The target was the tail assembly chaperone from Amycolatopsis.

Target sequence: MAQKRLELPSGGWVELKDPNFLRGKDRDALIRQLNGGKNGKIDVNDPDATMDAGLRAVKIMAGIMITAWSLPYEPDPADDGTPRSWVLPSVDYTIMDELLASDVVLIEEELKVAQRVLMPQKPSPDQHADPESPSGPESA

Starting nanobody, numbered sequentially along its chain: EVQLVESGGGLVQAGGSLGLSCSASGLDFIFFSFGWYRQAPGKQREFVARITGDGTTDYADTVKGRFTISRDNAKNTVYLQMNSLKPEDTAVYYCSSERIFFPEYWGQGTLVTVSS

Predicted starting complex, target first:
């Protein structure tokens, strides 16, 4: 059960857990961190709150899945003089904000597999957005 | 606010070609996968094509070899080039977007009519 090494567009790499070996505790940790470590509720009808939760969830999932990486970049093509502590996102998931966007895109594609394992239910709004309903773009 | 706006639909003869566009705003375009779906009168909506943020594509069997999905990250626009059109391609075509932990976003749709 080897960890997967993902080669990044920048020339760097990350090692990812095998999603088939994720445990219930990983799901519980994800859910707990999404709620800010409490039973708080995100207003799913507020688009800004939903977007903020999505951005945070991506970084938290990266912290669950990334076990090692080549960072810091050598050389860093986006170096703007900002001091960075290149800890793994399992220590501080906000480090993901410092990665090159093209690297994050590829990492996120791999995280979709883990999301399907940890949170497999995805409702289909077009199934519930019956053609008789006048709301929503799919129901048009 | 996220908006997906399709354009390029219209009337075209069988065997012809048509290009659709989907302009996306209010989202960080490169992180989203995009798809085209279509719904013919009296039928369920069906998958047509999808393109990931890294450019990987996938197609429904019924359109493989005739349709090409592409994206222009500088213009925040997704395209569907439709060639060798058939009357059964007549449908409302919808653009959709997807990202891990984000809601699916949908456009209003654009009508394509293929006449014989």
């Amino acid at each position: 059960m080897a960890q997967k090494r993902l080669e990044l567009p920048s020339g760097g790499w990350v090692e990812l857990k095998d999603p088939n070996f994720l445990r219930g505790k990983d799901r519980d940790a994800l859910i707990r961190q999404l709620n800010g470590g409490k039973n708080g509720k995100i207003d799913v009808n507020d688009p800004d709150a939903t977007m903020d939760a999505g951005l945070r969830a991506v970084k938290i999932m990266a912290g669950i899945m990334i076990t090692a990486w080549s960072l810091p970049y050598e050389p860093d093509p986006a170096d703007d003089g900002t001091p960075r502590s290149w800890v793994l996102p399992s220590v501080d998931y906000t480090i993901m904000d410092e990665l090159l966007a093209s690297d994050v895109v590829l990492i996120e594609e791999e995280l979709k597999v883990a999301q399907r394992v940890l949170m497999p239910q995805k409702p289909s709004p077009d199934q519930h957005a019956d053609p008789e309903s006048p709301s929503g773009p799919e129901s048009a | 606010e996220v908006q997906l706006v399709e354009s390029g639909g219209g009337l075209v003869q069988a065997g012809g070609s048509l290009g659709l566009s989907c302009s996306a705003s209010g989202l960080d375009f490169i992180f989203f996968s995009f798809g085209w779906y279509r719904q013919a009168p009296g039928k369920q909506r069906e998958f047509v094509a999808r393109i990931t943020g890294d450019g990987t594509t996938d197609y429904a069997d019924t359109v493989k070899g005739r349709f090409t999905i592409s994206r222009d990250n500088a213009k925040n626009t997704v395209y569907l080039q439709m060639n060798s059109l058939k009357p059964e391609d007549t449908a409302v075509y919808y653009c959709s977007s997807e990202r891990i932990f984000f809601p699916e976003y949908w456009g209003q749709g654009t009508l394509v009519t293929v006449s014989s």

Every statement about binding rests on a prediction, with structures and outcomes alike computed rather than measured.

The first step combined Gly53→Gln in the binder's CDR2 with Phe101→Leu and Phe102→His in CDR3. Gly53 had grazed target Val105 and Glu109, Phe101 had rested against target Ala57, Val58, Met61 and Gln115, and Phe102 against target Met51, Gly54 and Leu55. Predicted affinity fell sharply, and no reliable pose emerged. That largely nonpolar helical surface probably favored the phenylalanines, although no single substitution could be blamed.

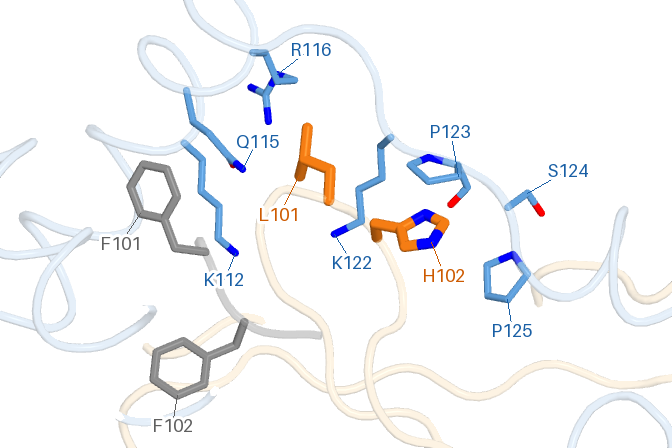
Phe101→Leu and Phe102→His overlaid on the earlier pose near target Gln115 and Lys122, with old side chains gray, new ones orange and target residues blue. Only one of the repeated predictions is pictured each time, with dashes for its possible hydrogen bonds; only those that persist from model to model count as bonds in the text.

Gly53→Ala alone added a methyl group where the binder skimmed target Val105 and Glu109. It was predicted to be tolerated, without benefit, and was not kept. Alanine touched the same residues just as lightly, while binder Ile30 lost target Val105 and framework Arg45 lost target Asp126.

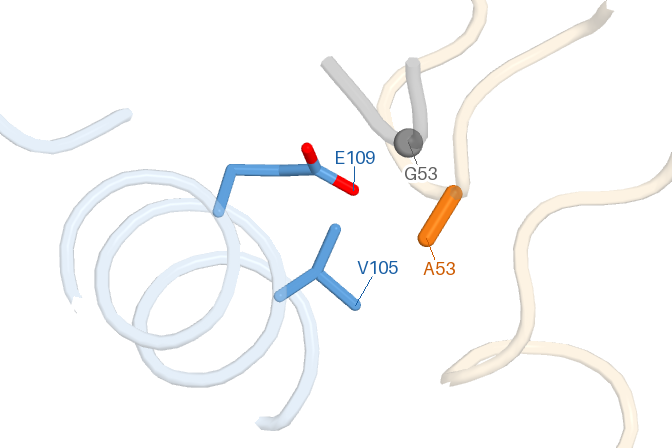
Gly53→Ala beside target Val105 and Glu109.

Next, Gly53→Ala was joined by Ile30→Arg and Ser33→Asn in CDR1. Ile30 had leaned on target Val105, and Ser33 had hydrogen-bonded to target Glu109 and Lys112. The variant came out far behind in the prediction and could not be placed with confidence. Since the alanine had been tolerated alone, one or both CDR1 substitutions were probably responsible.

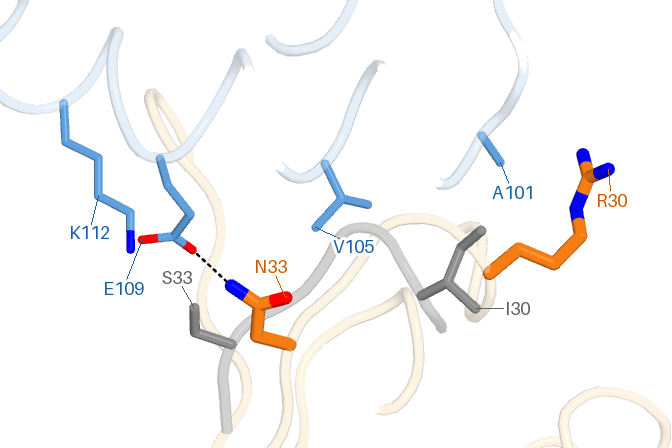
Ser33→Asn and Ile30→Arg with target Val105, Glu109 and Lys112.

Ile30→Leu and Gly53→Tyr changed the binder beside target Val105, while Phe102→Tyr altered the ring lying on target Met51, Gly54 and Leu55. Together they were predicted to be severely damaging, leaving the pose uncertain. Crowding at position 53, or a hydroxyl on a nonpolar patch, may have contributed.

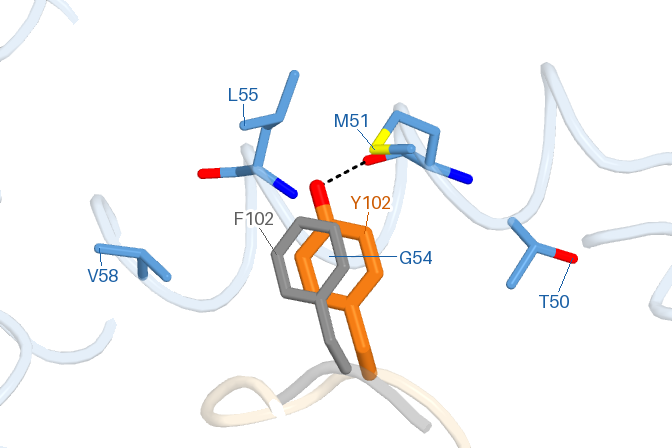
Phe102→Tyr among target Met51, Gly54 and Leu55.

Gly26→Asp placed a charge at a CDR1 position that only brushed target Met51. Predicted affinity was essentially unchanged, so the starting nanobody remained the best design so far. The pose shifted and binder Arg45 lost target Asp126, but the new aspartate stayed marginal to the interface.

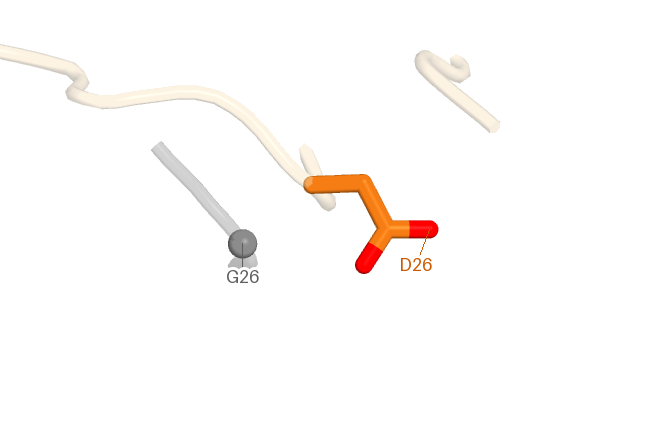
Gly26→Asp, with no target residue near enough to draw.

The following step made Ile30→Phe, Gly53→Trp and Asp54→Ile. All the old residues had bordered target Val105, with Asp54 also lightly touching target Leu106. The combination was expected to reduce affinity greatly. There was no dependable pose to interpret, though the added bulk may have been too much for this part of the target helix.

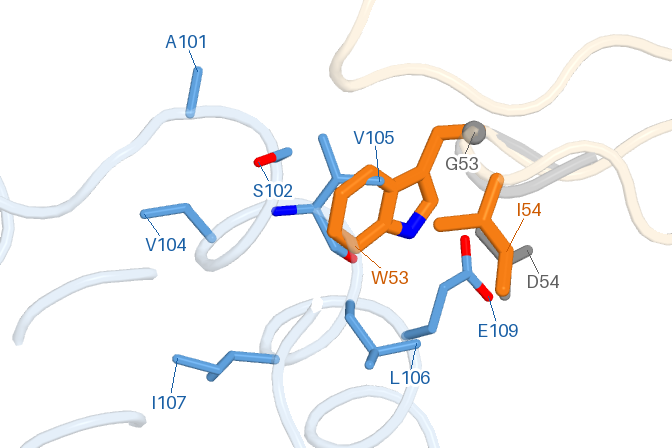
Gly53→Trp and Asp54→Ile superimposed on the earlier pose beside target Val105, Leu106 and Glu109.

Gly53→Ser put a small polar side chain at the glancing contact with target Val105 and Glu109. It was predicted to weaken binding. Serine hydrogen-bonded to target Glu109 through both backbone and side chain, but the pose moved and binder Arg45 no longer packed against target Asp126. These contacts did not readily explain the decline.

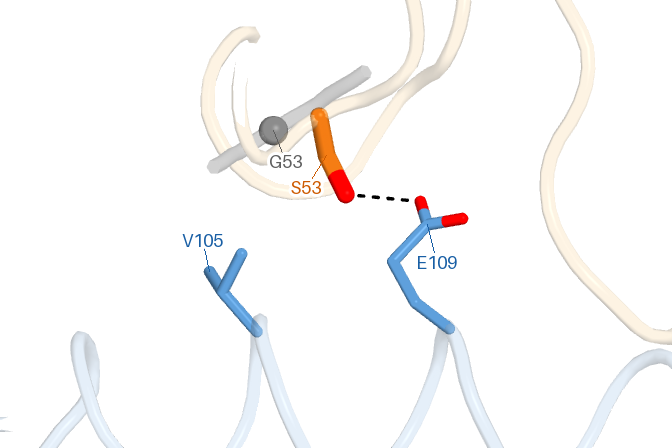
Gly53→Ser next to target Val105 and Glu109.

In CDR3, Glu98→Arg reversed the charge of a residue with no consistent target partner. The variant came out level in the prediction and was set aside. Arginine formed a salt bridge with target Glu132 and binder Ile100 gained target Val58, while binder Arg45 lost its bridge to target Asp126. These changes may have canceled out or mattered little.

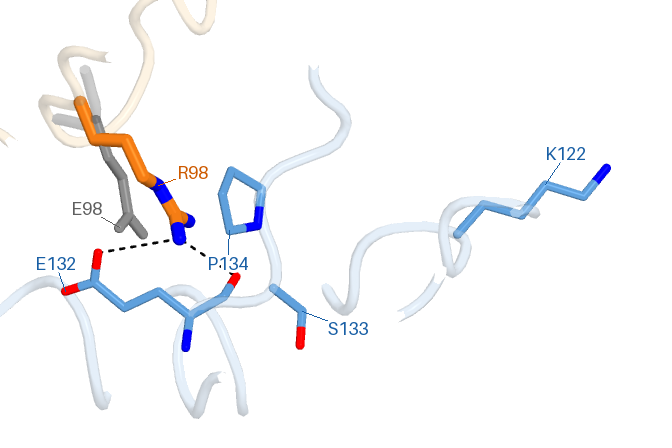
Glu98→Arg near target Lys122, Glu132 and Pro134.

Glu98→Asp shortened the same unpartnered side chain while keeping its charge. Predicted affinity rose, making this the best design so far. Asp98 formed a salt bridge with target Lys112 in a shifted pose, suggesting that the shorter chain positioned its carboxylate better. Binder Arg45 again lost target Asp126, a pairing that appeared dispensable.

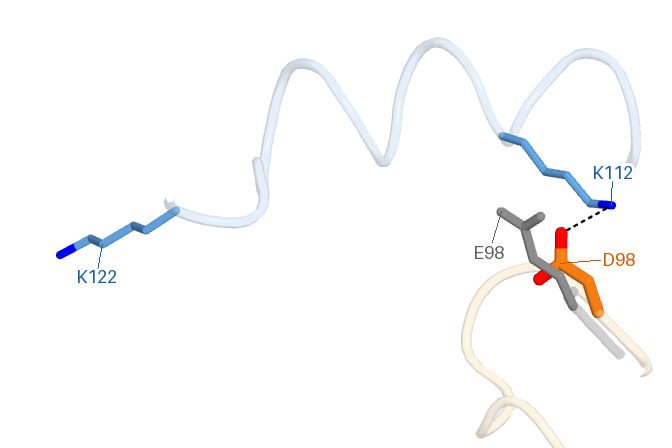
Glu98→Asp with target Lys112 and Lys122.

With Asp98 carried forward, the next step introduced Arg50→Ile, Phe101→Leu and Pro103→Gly. Arg50 in CDR2 had just reached target Glu132, Phe101 had covered the target patch around Val58 and Met61, now including target Leu30, and Pro103 had sat on target Thr50. Predicted affinity fell steeply, with no credible pose. A smaller side chain at 101 and a more flexible CDR3 were plausible causes.

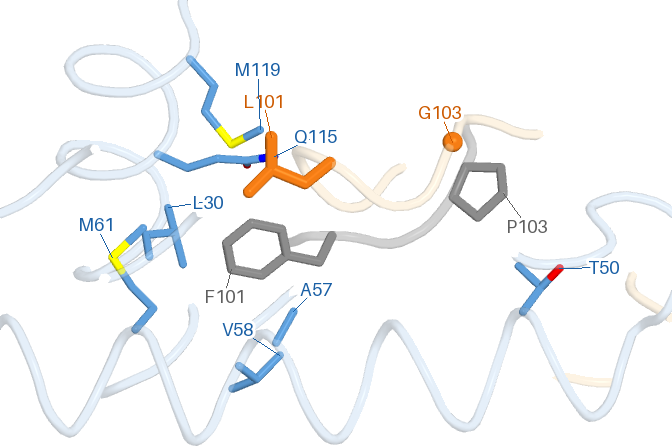
Phe101→Leu and Pro103→Gly mapped onto the earlier pose near target Thr50, Val58 and Met61.

Ser33→Asp, Gly53→Ala and Asp54→Pro were then tried together. Ser33 had hydrogen-bonded to target Glu109 and Lys112, while the CDR2 pair had only skirted target Val105, Leu106 and Glu109. The set was predicted to be advantageous and joined Asp98 in the best design so far. Pro54 nestled against target Val105, Leu106 and Glu109, and Asp33 formed a salt bridge with target Lys112 despite the like charge of nearby Glu109. Ala53 merely grazed target Val105, and framework Trp106 gained target Pro134. Binder Thr52, Asp98 and Ile100 gave up interactions with target Glu109, Lys112 and Glu108, respectively. Better nonpolar packing and the new bridge may have outweighed those losses, but their contributions were not separated.

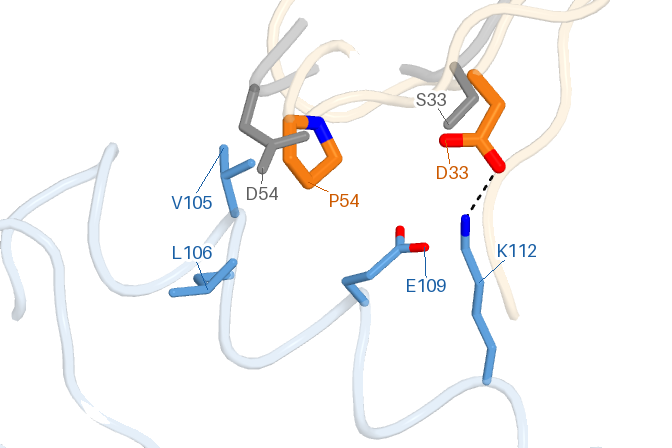
Ser33→Asp and Asp54→Pro against target Val105, Leu106, Glu109 and Lys112.

On that background, Thr52→Leu enlarged a CDR2 residue in faint contact with target Glu109 and Lys112. It came out behind in the prediction and was dropped. Leucine made no closer contact, although the pose shifted and binder Arg45 and Trp106 reached target Pro131. A larger nonpolar group probably suited its charged neighbors poorly.

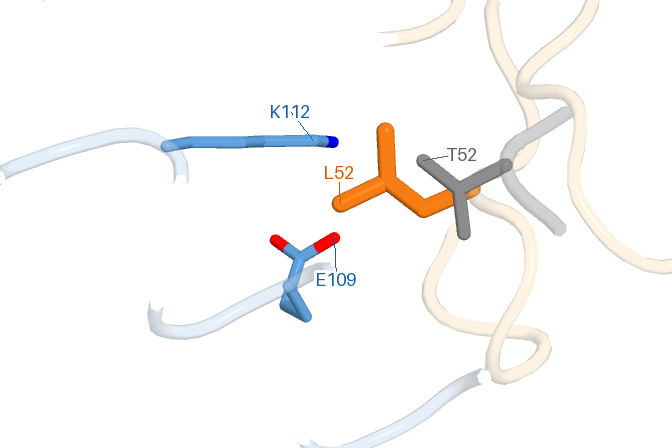
Thr52→Leu beside target Glu109 and Lys112.

Arg99→Asn, Phe102→Trp and Pro103→Tyr reworked CDR3. Arg99 had formed a salt bridge with target Glu108, while Phe102 and Pro103 had covered target Thr50, Met51, Gly54 and Leu55. The step was predicted to weaken binding drastically and gave no trustworthy pose. The missing charge or the bulkier rings could have been the cause.

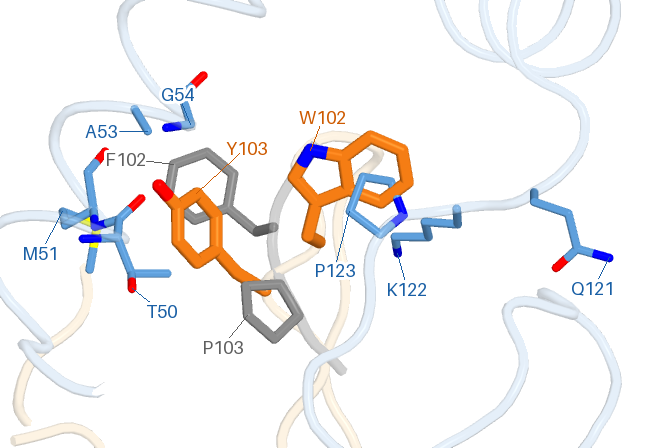
Phe102→Trp and Pro103→Tyr overlaid on the earlier pose near target Thr50, Met51 and Gly54.

Another CDR3 step comprised Ile100→Phe, Phe101→Gln and Phe102→Tyr. Ile100 had fitted against target Val58, Leu111, Lys112 and Gln115, alongside the phenylalanines on their nonpolar patches. A large drop in predicted affinity followed, and the binder's placement became unreliable. Extra bulk and polarity likely disrupted this hydrophobic cluster.

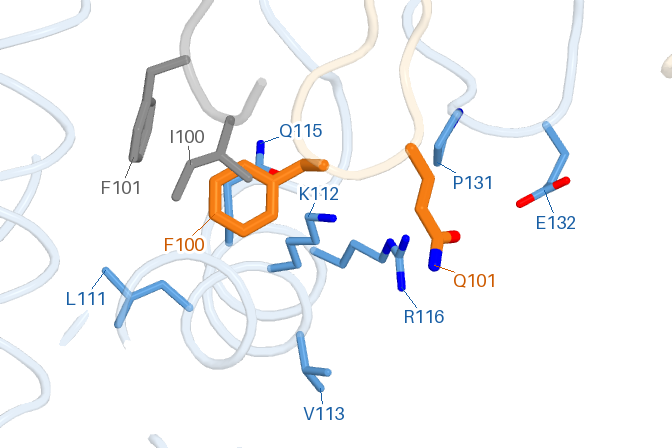
Ile100→Phe and Phe101→Gln superimposed on the earlier pose near target Leu111, Lys112 and Gln115.

Pro54→Phe, Phe102→Val and Glu104→Tyr spanned CDR2 and CDR3. Pro54 had lain against target Val105, Leu106 and Glu109, Phe102 against target Met51, Gly54 and Leu55, and Glu104 had brushed target Lys122 and Ser135. This variant was expected to reduce affinity substantially. In a shifted pose, Phe54 lost target Glu109, and Val102 lost target Leu55 while gaining a backbone hydrogen bond to target Lys122. Tyr104 met target Lys122 and Pro125, and binder Phe32 and Tyr37 also gained contacts. These additions apparently could not replace the original fit on the helices.

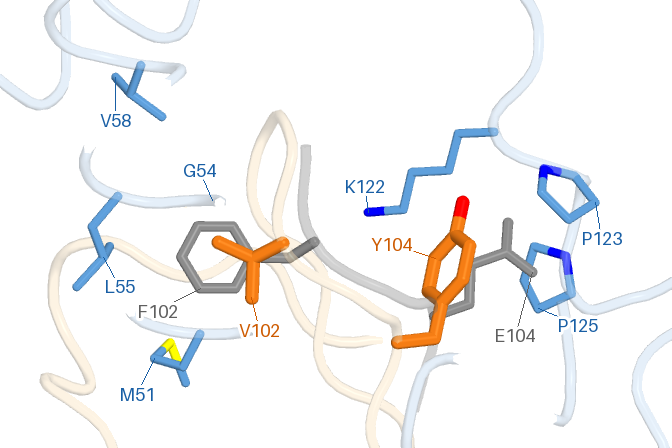
Phe102→Val and Glu104→Tyr with target Met51, Leu55, Lys122 and Pro125.

The best design overall carried Ser33→Asp, Gly53→Ala, Asp54→Pro and Glu98→Asp. It came out far ahead of the start in the prediction, with moderate confidence in its modelled interface.

Final sequence: EVQLVESGGGLVQAGGSLGLSCSASGLDFIFFDFGWYRQAPGKQREFVARITAPGTTDYADTVKGRFTISRDNAKNTVYLQMNSLKPEDTAVYYCSSDRIFFPEYWGQGTLVTVSS

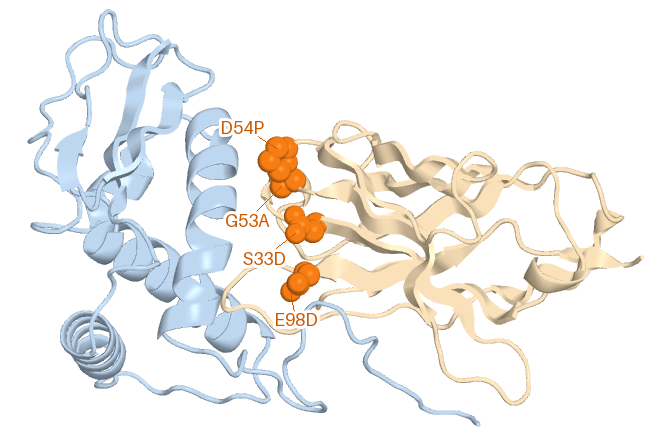
The whole final complex, with the target pale blue, the binder pale orange and side chains differing from the start as orange spheres.

The predictions favored a hydrophobic CDR3, with Ile100, Phe101, Phe102 and Pro103 covering the target helices around Met51, Val58, Met61 and Leu111. Every variant that altered this stretch fell far behind, though always with several substitutions at once. Nonpolar binder Ile30, Phe31 and Pro54 gathered around target Val105. The favored charges were short acidic side chains at binder 33 and 98, finally paired with target Lys112 and Lys122, and arginine at 99 facing target Glu108. Framework Tyr37, Arg45 and Trp106 met the target loop around Pro134. The predictions argued for glycine or alanine at binder 53, and against leucine at 52, large aromatics at 53 and 54, and trading CDR3's hydrophobic fit for polar groups or extra loop contacts.